Antibody variants against ribosome-recycling factor

Our target was ribosome-recycling factor from Pseudomonadota, a bacterial protein that helps take ribosomes apart once translation has ended. The site lay across two helices and the loop joining them, a surface where hydrophobic side chains sat among charged ones, many of them acidic.

Here is the target sequence: MISMPALTEETRKGFTKQARDAAEDARVAVRNIRRDALSQLKDLVKEKEISEDEERRAADDVQKLTDKFVAEIEVSVKQKEADLMAV

And here is the starting antibody Fv: VH: QVELVQSGAEVKKPGESLKISCKGSGYKYILDIIGWVRQAPGKGLEWMGEISLLLLTAEYSPSFQGQVTISADKSISTAYLQWSSLKASDTAMYYCARGFFFGSALRYWGQGTLVTVSS VL: DIALTQPASVSGSPGQSITISCTGTSSDIDLIDYASWYQQHPGKAPKLMIYEVNNRPSGVSNRFSGSKSGNTASLTISGLQAEDEADYYCSSWSSSVNIAVFGGGTKLTVL

This is the structural model for those sequences.
């Protein structure tokens, strides 16, 4: 017998909100990392450590990577919400 | 003014484990990577893989996938190359090198770590 | 699948220009766009001489230049000097599979 308290609709709504808030916090963190990485690529060009062509390609890769993480965050929150609804 | 200082030479026997290190100064950019390059005696350079200091995930040459582990501890600015069971064919010079992002040229190089594996 | 091919050796006399080739496999036509070149003297770590086909990092003599044509990158050393005698490696990155590869290396002899 499970000793955990049974989920109520009110408790389920609370966990759903926690999942969405955590997902938004994660998306903000990803956006901040993207901004900082792009800024540092510009600094490397100014310091003549990388070329402008390298900056553009690395920036594109940063964008693709962050888009992938954002998509993964969305999948994870939808899965958690589905799990909470199945109970 | 990036400097990479590698751990000292190693003499090991087949089957032993080993973890060599590459400590850097100036890991200041989010996208920095540390690559590992092998050079067997009298042979050319072989790219083994590289690790993103942001993601702490590594990309590996297919020739070394599953044969070594590349890792890093960002808090002490150190990357690692690790074997669980050395072979005589692992005898080589191992260089670490820093690039500015995945796929960039390897701008700064460590001094090398000679690993000798013999009975 | 991906590979870079270099001649095993080249030679030249002091003051001449020499060129070292680096040819990528035809199955990865963009491989050469990321080409870089490294110089290695005996007992020393490699040194980056050229990145992204034709860019020199600071501290590299302008006697070293890079170019490409088709799927071949080239390193040209003008005004050849005795200290240029070394092994030279090309390298590139495949963004489709996220791996780098080195060419087999070219031994440059200065006669």
């Amino acid at each position: 017998m499970i000793s955990m308290p049974a989920l109520t609709e009110e408790t389920r709504k609370g966990f759903t909100k926690q999942a969405r808030d955590a997902a938004e916090d994660a998306r903000v963190a990803v956006r901040n990392i993207r901004r900082d990485a792009l800024s540092q690529l510009k600094d490397l060009v100014k310091e003549k450590e990388i070329s402008e062509d390298e900056e553009r390609r690395a920036a594109d890769d940063v964008q693709k990577l962050t888009d992938k993480f954002v998509a993964e965050i969305e999948v994870s929150v939808k899965q958690k919400e589905a799990d909470l609804m199945a109970v | 003014q990036v400097e990479l200082v590698q751990s000292g030479a190693e003499v090991k026997k087949p089957g032993e484990s080993l973890k060599i290190s590459c400590k850097g100064s100036g890991y200041k950019y989010i996208l920095d990577i540390i690559g590992w390059v092998r050079q067997a005696p009298g042979k050319g350079l072989e790219w083994m893989g590289e690790i993103s200091l942001l993601l702490l995930t590594a990309e590996y040459s297919p020739s070394f996938q599953g044969q070594v582990t590349i890792s890093a501890d960002k808090s002490i600015s150190t990357a690692y190359l690790q074997w669980s069971s050395l072979k005589a064919s692992d005898t080589a010079m191992y260089y670490c090198a820093r690039g500015f992002f995945f796929g960039s040229a390897l701008r700064y190089w460590g001094q090398g770590t000679l690993v000798t594996v013999s009975s | 699948d991906i590979a870079l091919t270099q001649p095993a050796s080249v030679s030249g006399s002091p003051g001449q220009s020499i060129t070292i080739s680096c040819t990528g496999t035809s199955s990865d036509i963009d491989l050469i766009d990321y080409a870089s070149w490294y110089q290695q003297h005996p007992g020393k770590a490699p040194k980056l001489m050229i990145y992204e086909v034709n860019n020199r990092p600071s501290g590299v003599s302008n006697r070293f230049s890079g170019s490409k044509s088709g799927n071949t990158a080239s390193l040209t050393i003008s005004g050849l000097q005795a200290e240029d005698e070394a092994d030279y490696y090309c390298s590139s990155w495949s963004s489709s599979v996220n791996i780098a590869v080195f060419g087999g290396g070219t031994k440059l002899t200065v006669l």

I'll mark the antibody's heavy chain with H: and its light chain with L:, and leave target residues without a prefix. Numbering runs sequentially along each chain. Every structure and effect you'll hear about was predicted by a model, and none was checked at the bench. Each design was made from the best design so far and compared with it.

1. We began with H:F101Y in CDR-H3 and L:Y34D in CDR-L1, and the modelled interface deteriorated sharply. The phenylalanine had rested against I50, E54 and A58, and the light-chain tyrosine against R57. With a hydroxyl added to one ring and the other replaced by a short acid, the antibody could not be placed reliably, leaving no new contacts to interpret.

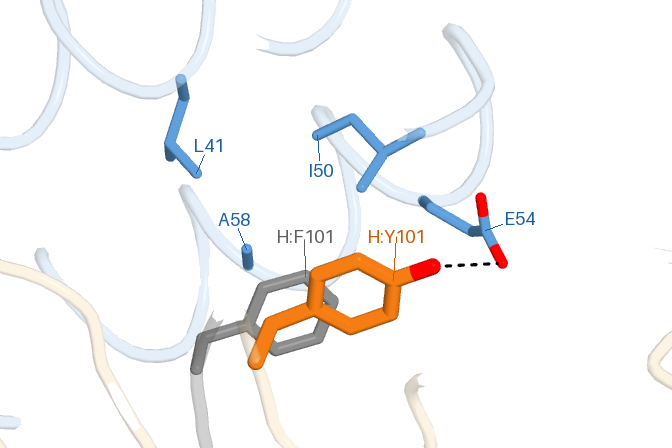
H:F101Y is shown near L41, I50, E54 and A58, with the old side chain gray, the new one orange and target residues blue. Dashes in these pictures mark polar contacts in a single prediction; only those that persist from model to model count as bonds in the text.

2. Pairing H:F101Y with H:Y29A in CDR-H1 also made the modelled interface deteriorate badly. H:Y29 had lain along Q40 and L44 and hydrogen-bonded to E47, a reach that alanine lacks. Again no dependable arrangement emerged. The shared H:F101Y was a suspect, but each time its partner had removed a contacting ring.

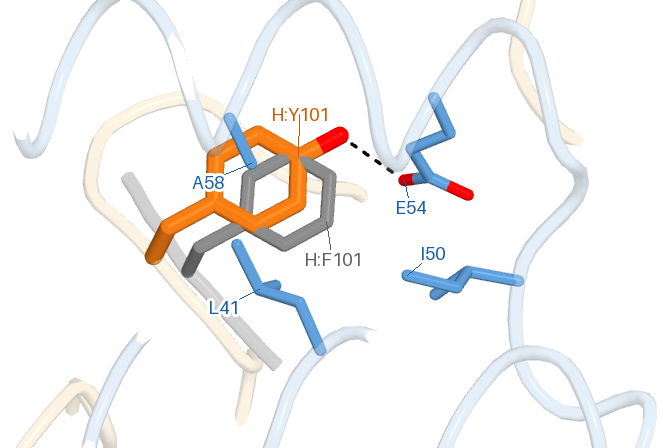
H:F101Y appears with target residues L41, I50, E54 and A58.

3. With H:F100Y in CDR-H3 and L:Y34E, the modelled interface improved. H:Y100 kept the ring's contacts with L44, E49 and I50 and added a hydrogen bond to E49, a natural partner for a hydroxyl. L:E34 stayed against R57 and formed a salt bridge with it. Either swap could have supplied the gain, and both were carried forward.

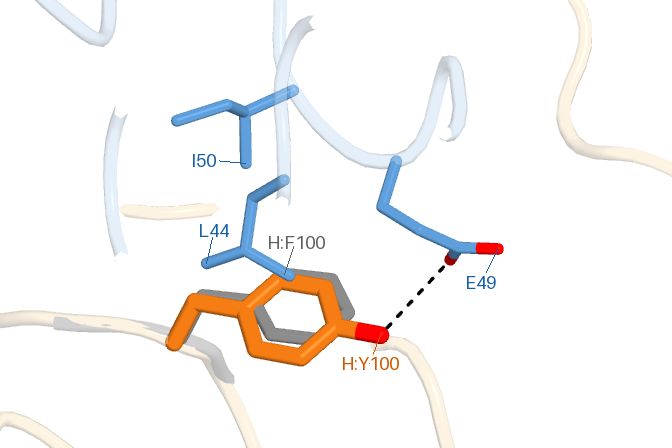
H:F100Y is shown beside the target's L44, E49 and I50.

4. Next came H:Y29H and, in CDR-H3, H:A105P, and the modelled interface improved again. Histidine covered Q40 and L44 as tyrosine had, while proline, like alanine, only grazed E54. Elsewhere, H:F101 lost contact with L41. The contacts did not explain the gain, though proline may have stiffened the loop. This became the best design so far.

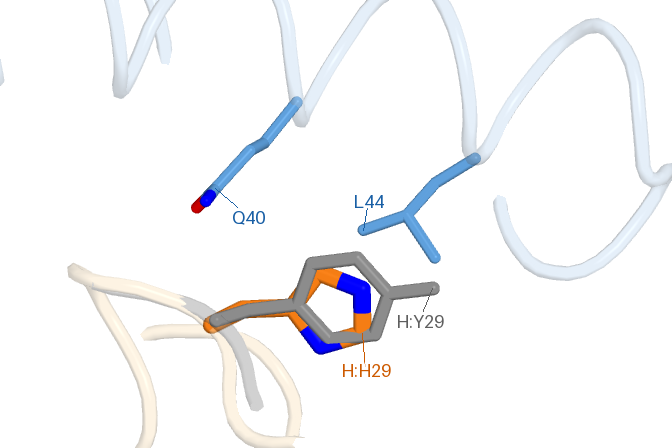
H:Y29H appears with Q40 and L44 of the target.

5. The swaps H:I30V in CDR-H1 and L:N55Q in CDR-L2 made the modelled interface deteriorate. Valine, a carbon shorter, retained the contacts with A37 and Q40, including the backbone hydrogen bond to Q40, but no longer reached D36. Glutamine lost asparagine's faint touch on S51. Either loss might have mattered, and neither swap was kept.

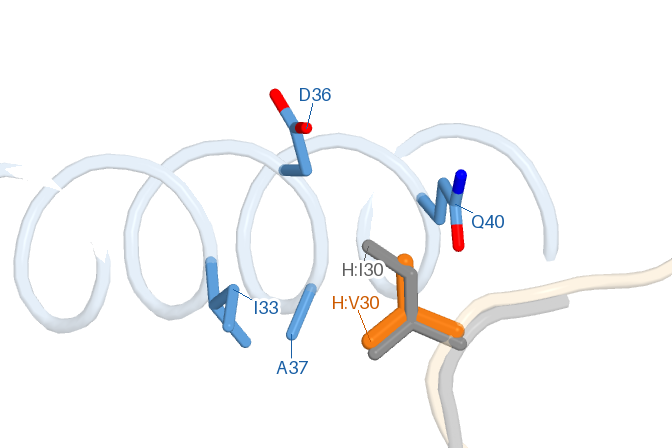
H:I30V is drawn with target residues I33, D36, A37 and Q40.

6. This design combined H:H29Y with H:F101W, and its modelled interface deteriorated severely. No trustworthy placement remained. Tyrosine at H:29 had been accommodated against Q40 and L44 before, so the likelier culprit was tryptophan, perhaps too bulky for phenylalanine's place among I50, E54 and A58.

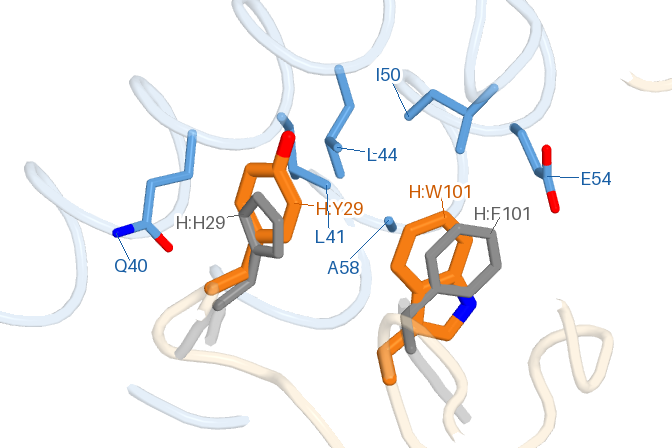
H:F101W and H:H29Y are shown with the target's Q40, L41, L44, I50, E54 and A58.

7. When H:Y27N in CDR-H1 joined the framework swap L:Y51L, the modelled interface deteriorated. Neither residue at H:27 engaged the target steadily. L:Y51, however, had leaned on I50 and E54 and hydrogen-bonded to the backbone of K48, whereas leucine merely brushed E54. Losing that ring and hydroxyl seemed the likelier cause, though an effect on CDR-H1's shape remained possible.

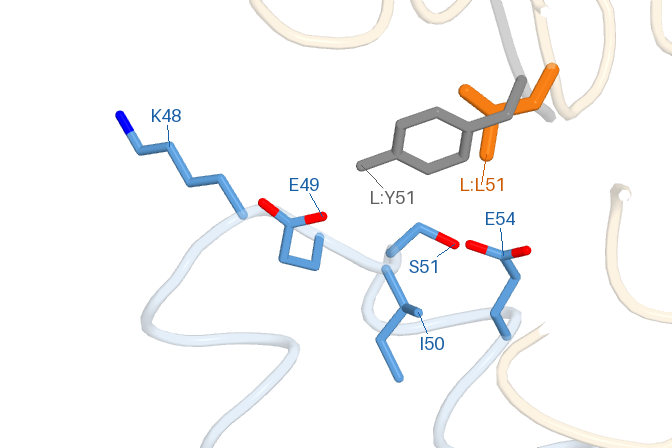
L:Y51L appears alongside target residues K48, E49, I50, S51 and E54.

8. H:R107H, alone in CDR-H3, left the modelled interface about the same. Arginine had lain against E49, forming a salt bridge with it and a hydrogen bond to its backbone. The shorter, mostly neutral histidine kept only the hydrogen bond, suggesting that the charge pair added little. The best design so far retained arginine.

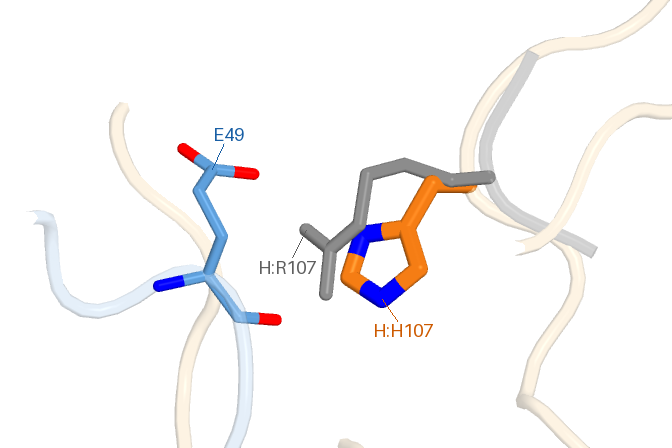
H:R107H is shown with the target's E49.

9. After the single swap H:I30H, the modelled interface deteriorated steeply. Isoleucine had fitted against D36, A37 and Q40, with a backbone hydrogen bond to Q40. Histidine left the antibody's position uncertain; presumably its flat, polar ring suited this stretch of helix less than a compact hydrocarbon did.

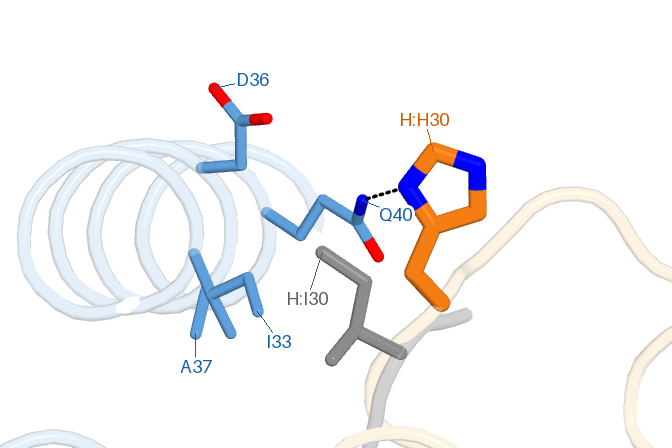
H:I30H appears with I33, D36, A37 and Q40 of the target.

10. L:N55T was tried by itself, and the modelled interface deteriorated greatly. The glancing contact with S51 disappeared, and nearby L:Y51 came away from I50. That was a large cost for so peripheral a residue. Threonine branches close to the backbone and may have disturbed CDR-L2 and the neighbouring tyrosine.

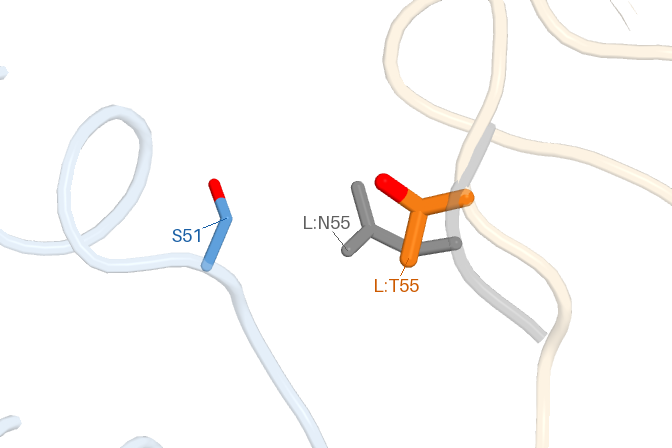
L:N55T is drawn with target residue S51.

11. Together, H:I30Q and L:Y51H caused a large deterioration in the modelled interface. Glutamine preserved the backbone hydrogen bond to Q40 but none of isoleucine's packing. Histidine traded tyrosine's contacts for a hydrogen bond to E54. The effects spread: H:L31 gained a backbone hydrogen bond to Q40 but left V62, H:F101 exchanged E54 for L41, and H:H29 left Q40. The new contacts apparently could not replace the lost fit.

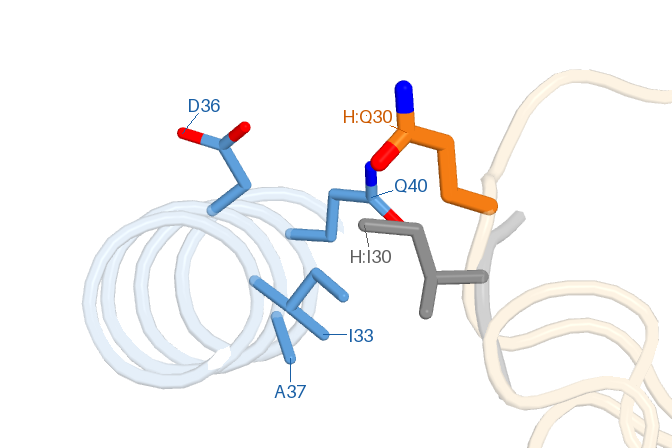
H:I30Q is shown near the target's I33, D36, A37 and Q40.

12. With H:K28L and H:I30L, both in CDR-H1, the modelled interface deteriorated sharply. Lysine had only skimmed Q40, while isoleucine had sat against D36, A37 and Q40. The new complex was too uncertain to read. Since leucine is also hydrophobic, shape may have mattered at H:30, although losing the lysine could have contributed.

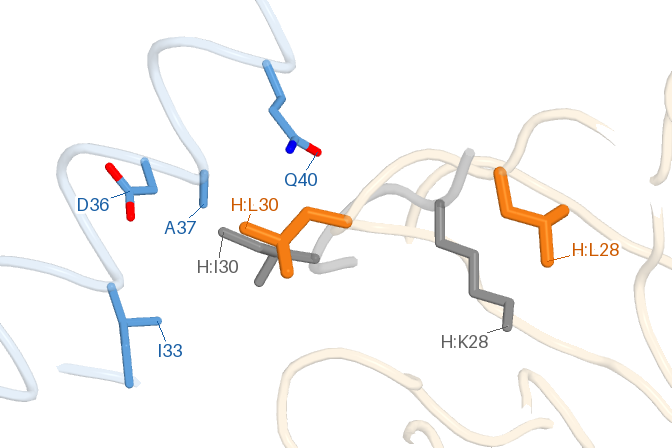
H:I30L and H:K28L appear with target residues I33, D36, A37 and Q40.

13. In CDR-H2, H:L54I made the modelled interface deteriorate badly. Leucine had touched I33, but isoleucine found no lasting contact. Its neighbour H:L55 also lost L65 and F69, and H:R107 stopped packing against E49. Simply moving a branch point seemed enough to lift this loop off its hydrophobic patch.

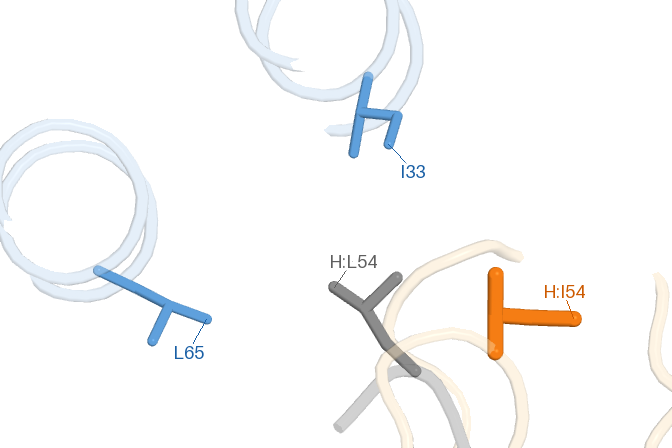
H:L54I is drawn with the target's I33 and L65.

14. The adjacent swaps H:I30N and H:L31I followed, and the modelled interface deteriorated severely. H:I30 had covered D36, A37 and Q40, while H:L31 had spanned the helices at A37, L41 and V62. No reliable complex was predicted. Added polarity at one position or altered branching at the other could have spoiled the fit.

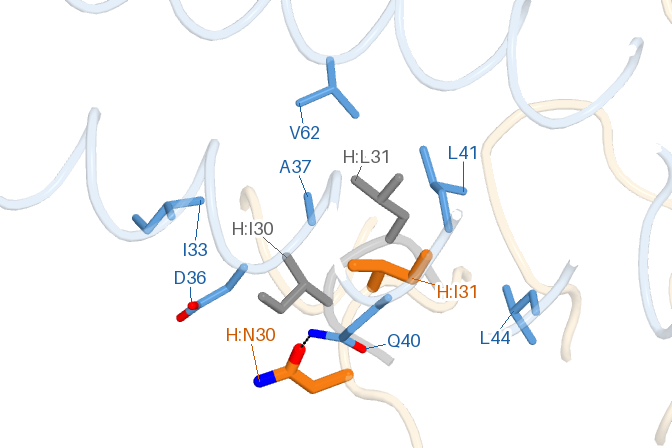
H:L31I and H:I30N are shown with target residues including D36, A37, Q40, L41 and V62.

15. Combining H:H29M with L:E52N in CDR-L2 brought a steep deterioration of the modelled interface. Histidine's ring had lain on Q40 and L44. The glutamate had touched E54 and formed a salt bridge with R57, despite the nearby negative charges of D53 and E54. With both ring and charge gone, the antibody had no credible placement, and their effects could not be separated.

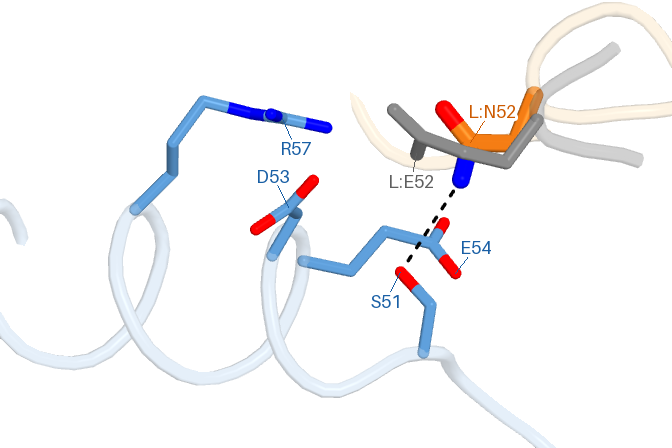
L:E52N appears with S51, D53, E54 and R57 of the target.

16. L:E34R reversed a charge in CDR-L1, and the modelled interface improved. Arginine still lay against R57, but the salt bridge gave way to neighbouring positive charges, so the contacts offered no ready explanation. Arginines can stack, and removing an acid near an acidic surface might have helped, but both ideas were conjecture. This became the best design so far.

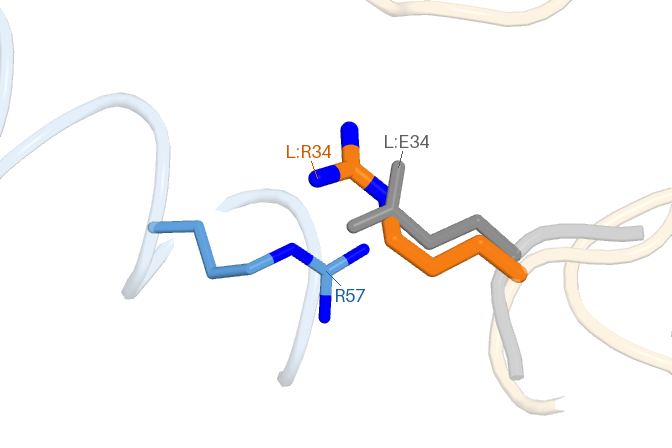
L:E34R is shown beside the target's R57.

17. H:F101Y returned with L:S58N in CDR-L2, and the modelled interface was essentially unchanged. Tyrosine lost I50, kept E54 and A58, and hydrogen-bonded to E54. Where serine had grazed E49, asparagine hydrogen-bonded to it and to the backbone of E47. Meanwhile H:R107 lost its bond to the E49 backbone, and L:E52 no longer sat near D53. Gains and losses may have cancelled, and neither swap was kept.

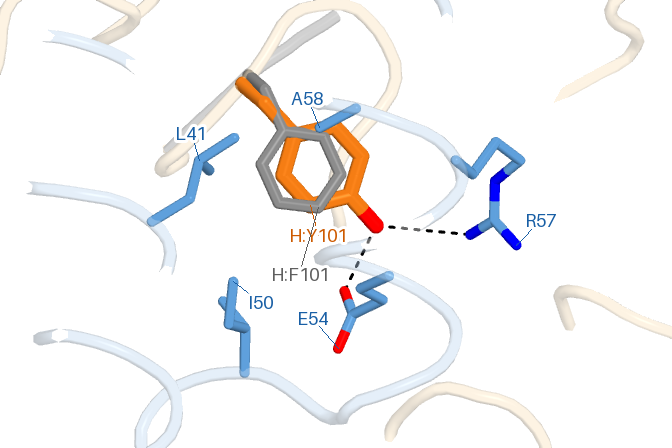
H:F101Y is drawn with target residues L41, I50, E54, R57 and A58.

18. With H:F101V alone, the modelled interface deteriorated greatly. Valine reached A58 but not I50 or E54, and the antibody shifted on the target. H:L55 lost F69 and L:Y51 lost I50, while L:E52 moved away from D53. The larger ring had apparently helped to seat the whole interface.

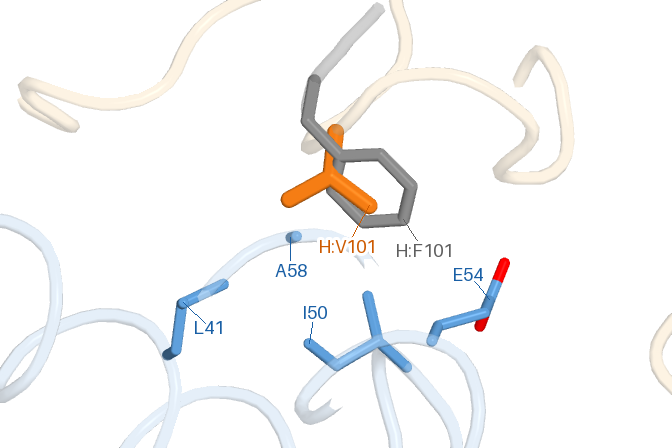
H:F101V appears with the target's L41, I50, E54 and A58.

The best overall was design 16, which differed from the start by H:Y29H, H:F100Y, H:A105P and L:Y34R. Its modelled interface had improved greatly over the starting one, though it was predicted with only moderate confidence.

Here is its sequence: VH: QVELVQSGAEVKKPGESLKISCKGSGYKHILDIIGWVRQAPGKGLEWMGEISLLLLTAEYSPSFQGQVTISADKSISTAYLQWSSLKASDTAMYYCARGYFFGSPLRYWGQGTLVTVSS VL: DIALTQPASVSGSPGQSITISCTGTSSDIDLIDRASWYQQHPGKAPKLMIYEVNNRPSGVSNRFSGSKSGNTASLTISGLQAEDEADYYCSSWSSSVNIAVFGGGTKLTVL

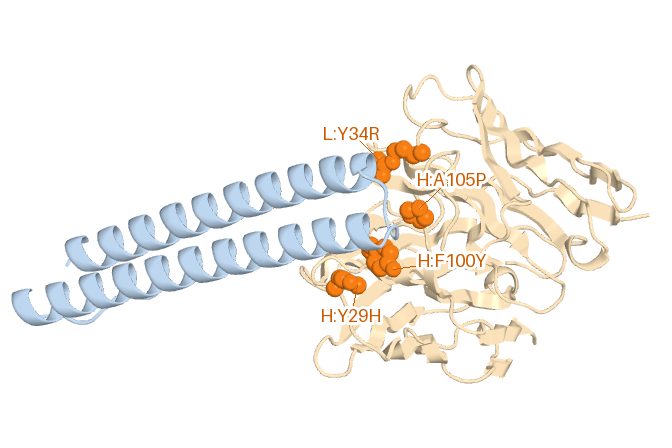
The whole final complex is shown with the target pale blue, the binder pale orange and side chains that differ from the start as orange spheres.

So what did this target want from a binder? Along the helices, the predictions favored hydrocarbon side chains of particular shapes: H:I30 against D36, A37 and Q40, H:L31 against A37, L41 and V62, H:L54 on I33, and H:L55 on L65 and F69. Toward the connecting loop they favored rings, with H:H29 on Q40 and L44, H:Y100 on L44, E49 and I50, and both H:F101 and L:Y51 on I50 and E54. Both tyrosines also offered hydrogen bonds to that loop.

Charge pairing was a less dependable guide. The best design held salt bridges from L:E52 to R57 and from H:R107 to E49, yet histidine served about as well at H:107, and arginine outdid glutamate at L:34.

The predictions argued most directly against histidine at H:30, isoleucine at H:54, valine at H:101 and threonine at L:55. Every design that replaced H:I30 or L:Y51 lost ground, although most carried another swap, and tyrosine at H:101 was tolerated in only one setting. Above all, they favored preserving the size and branching of the closely fitted side chains, even where a swap looked conservative.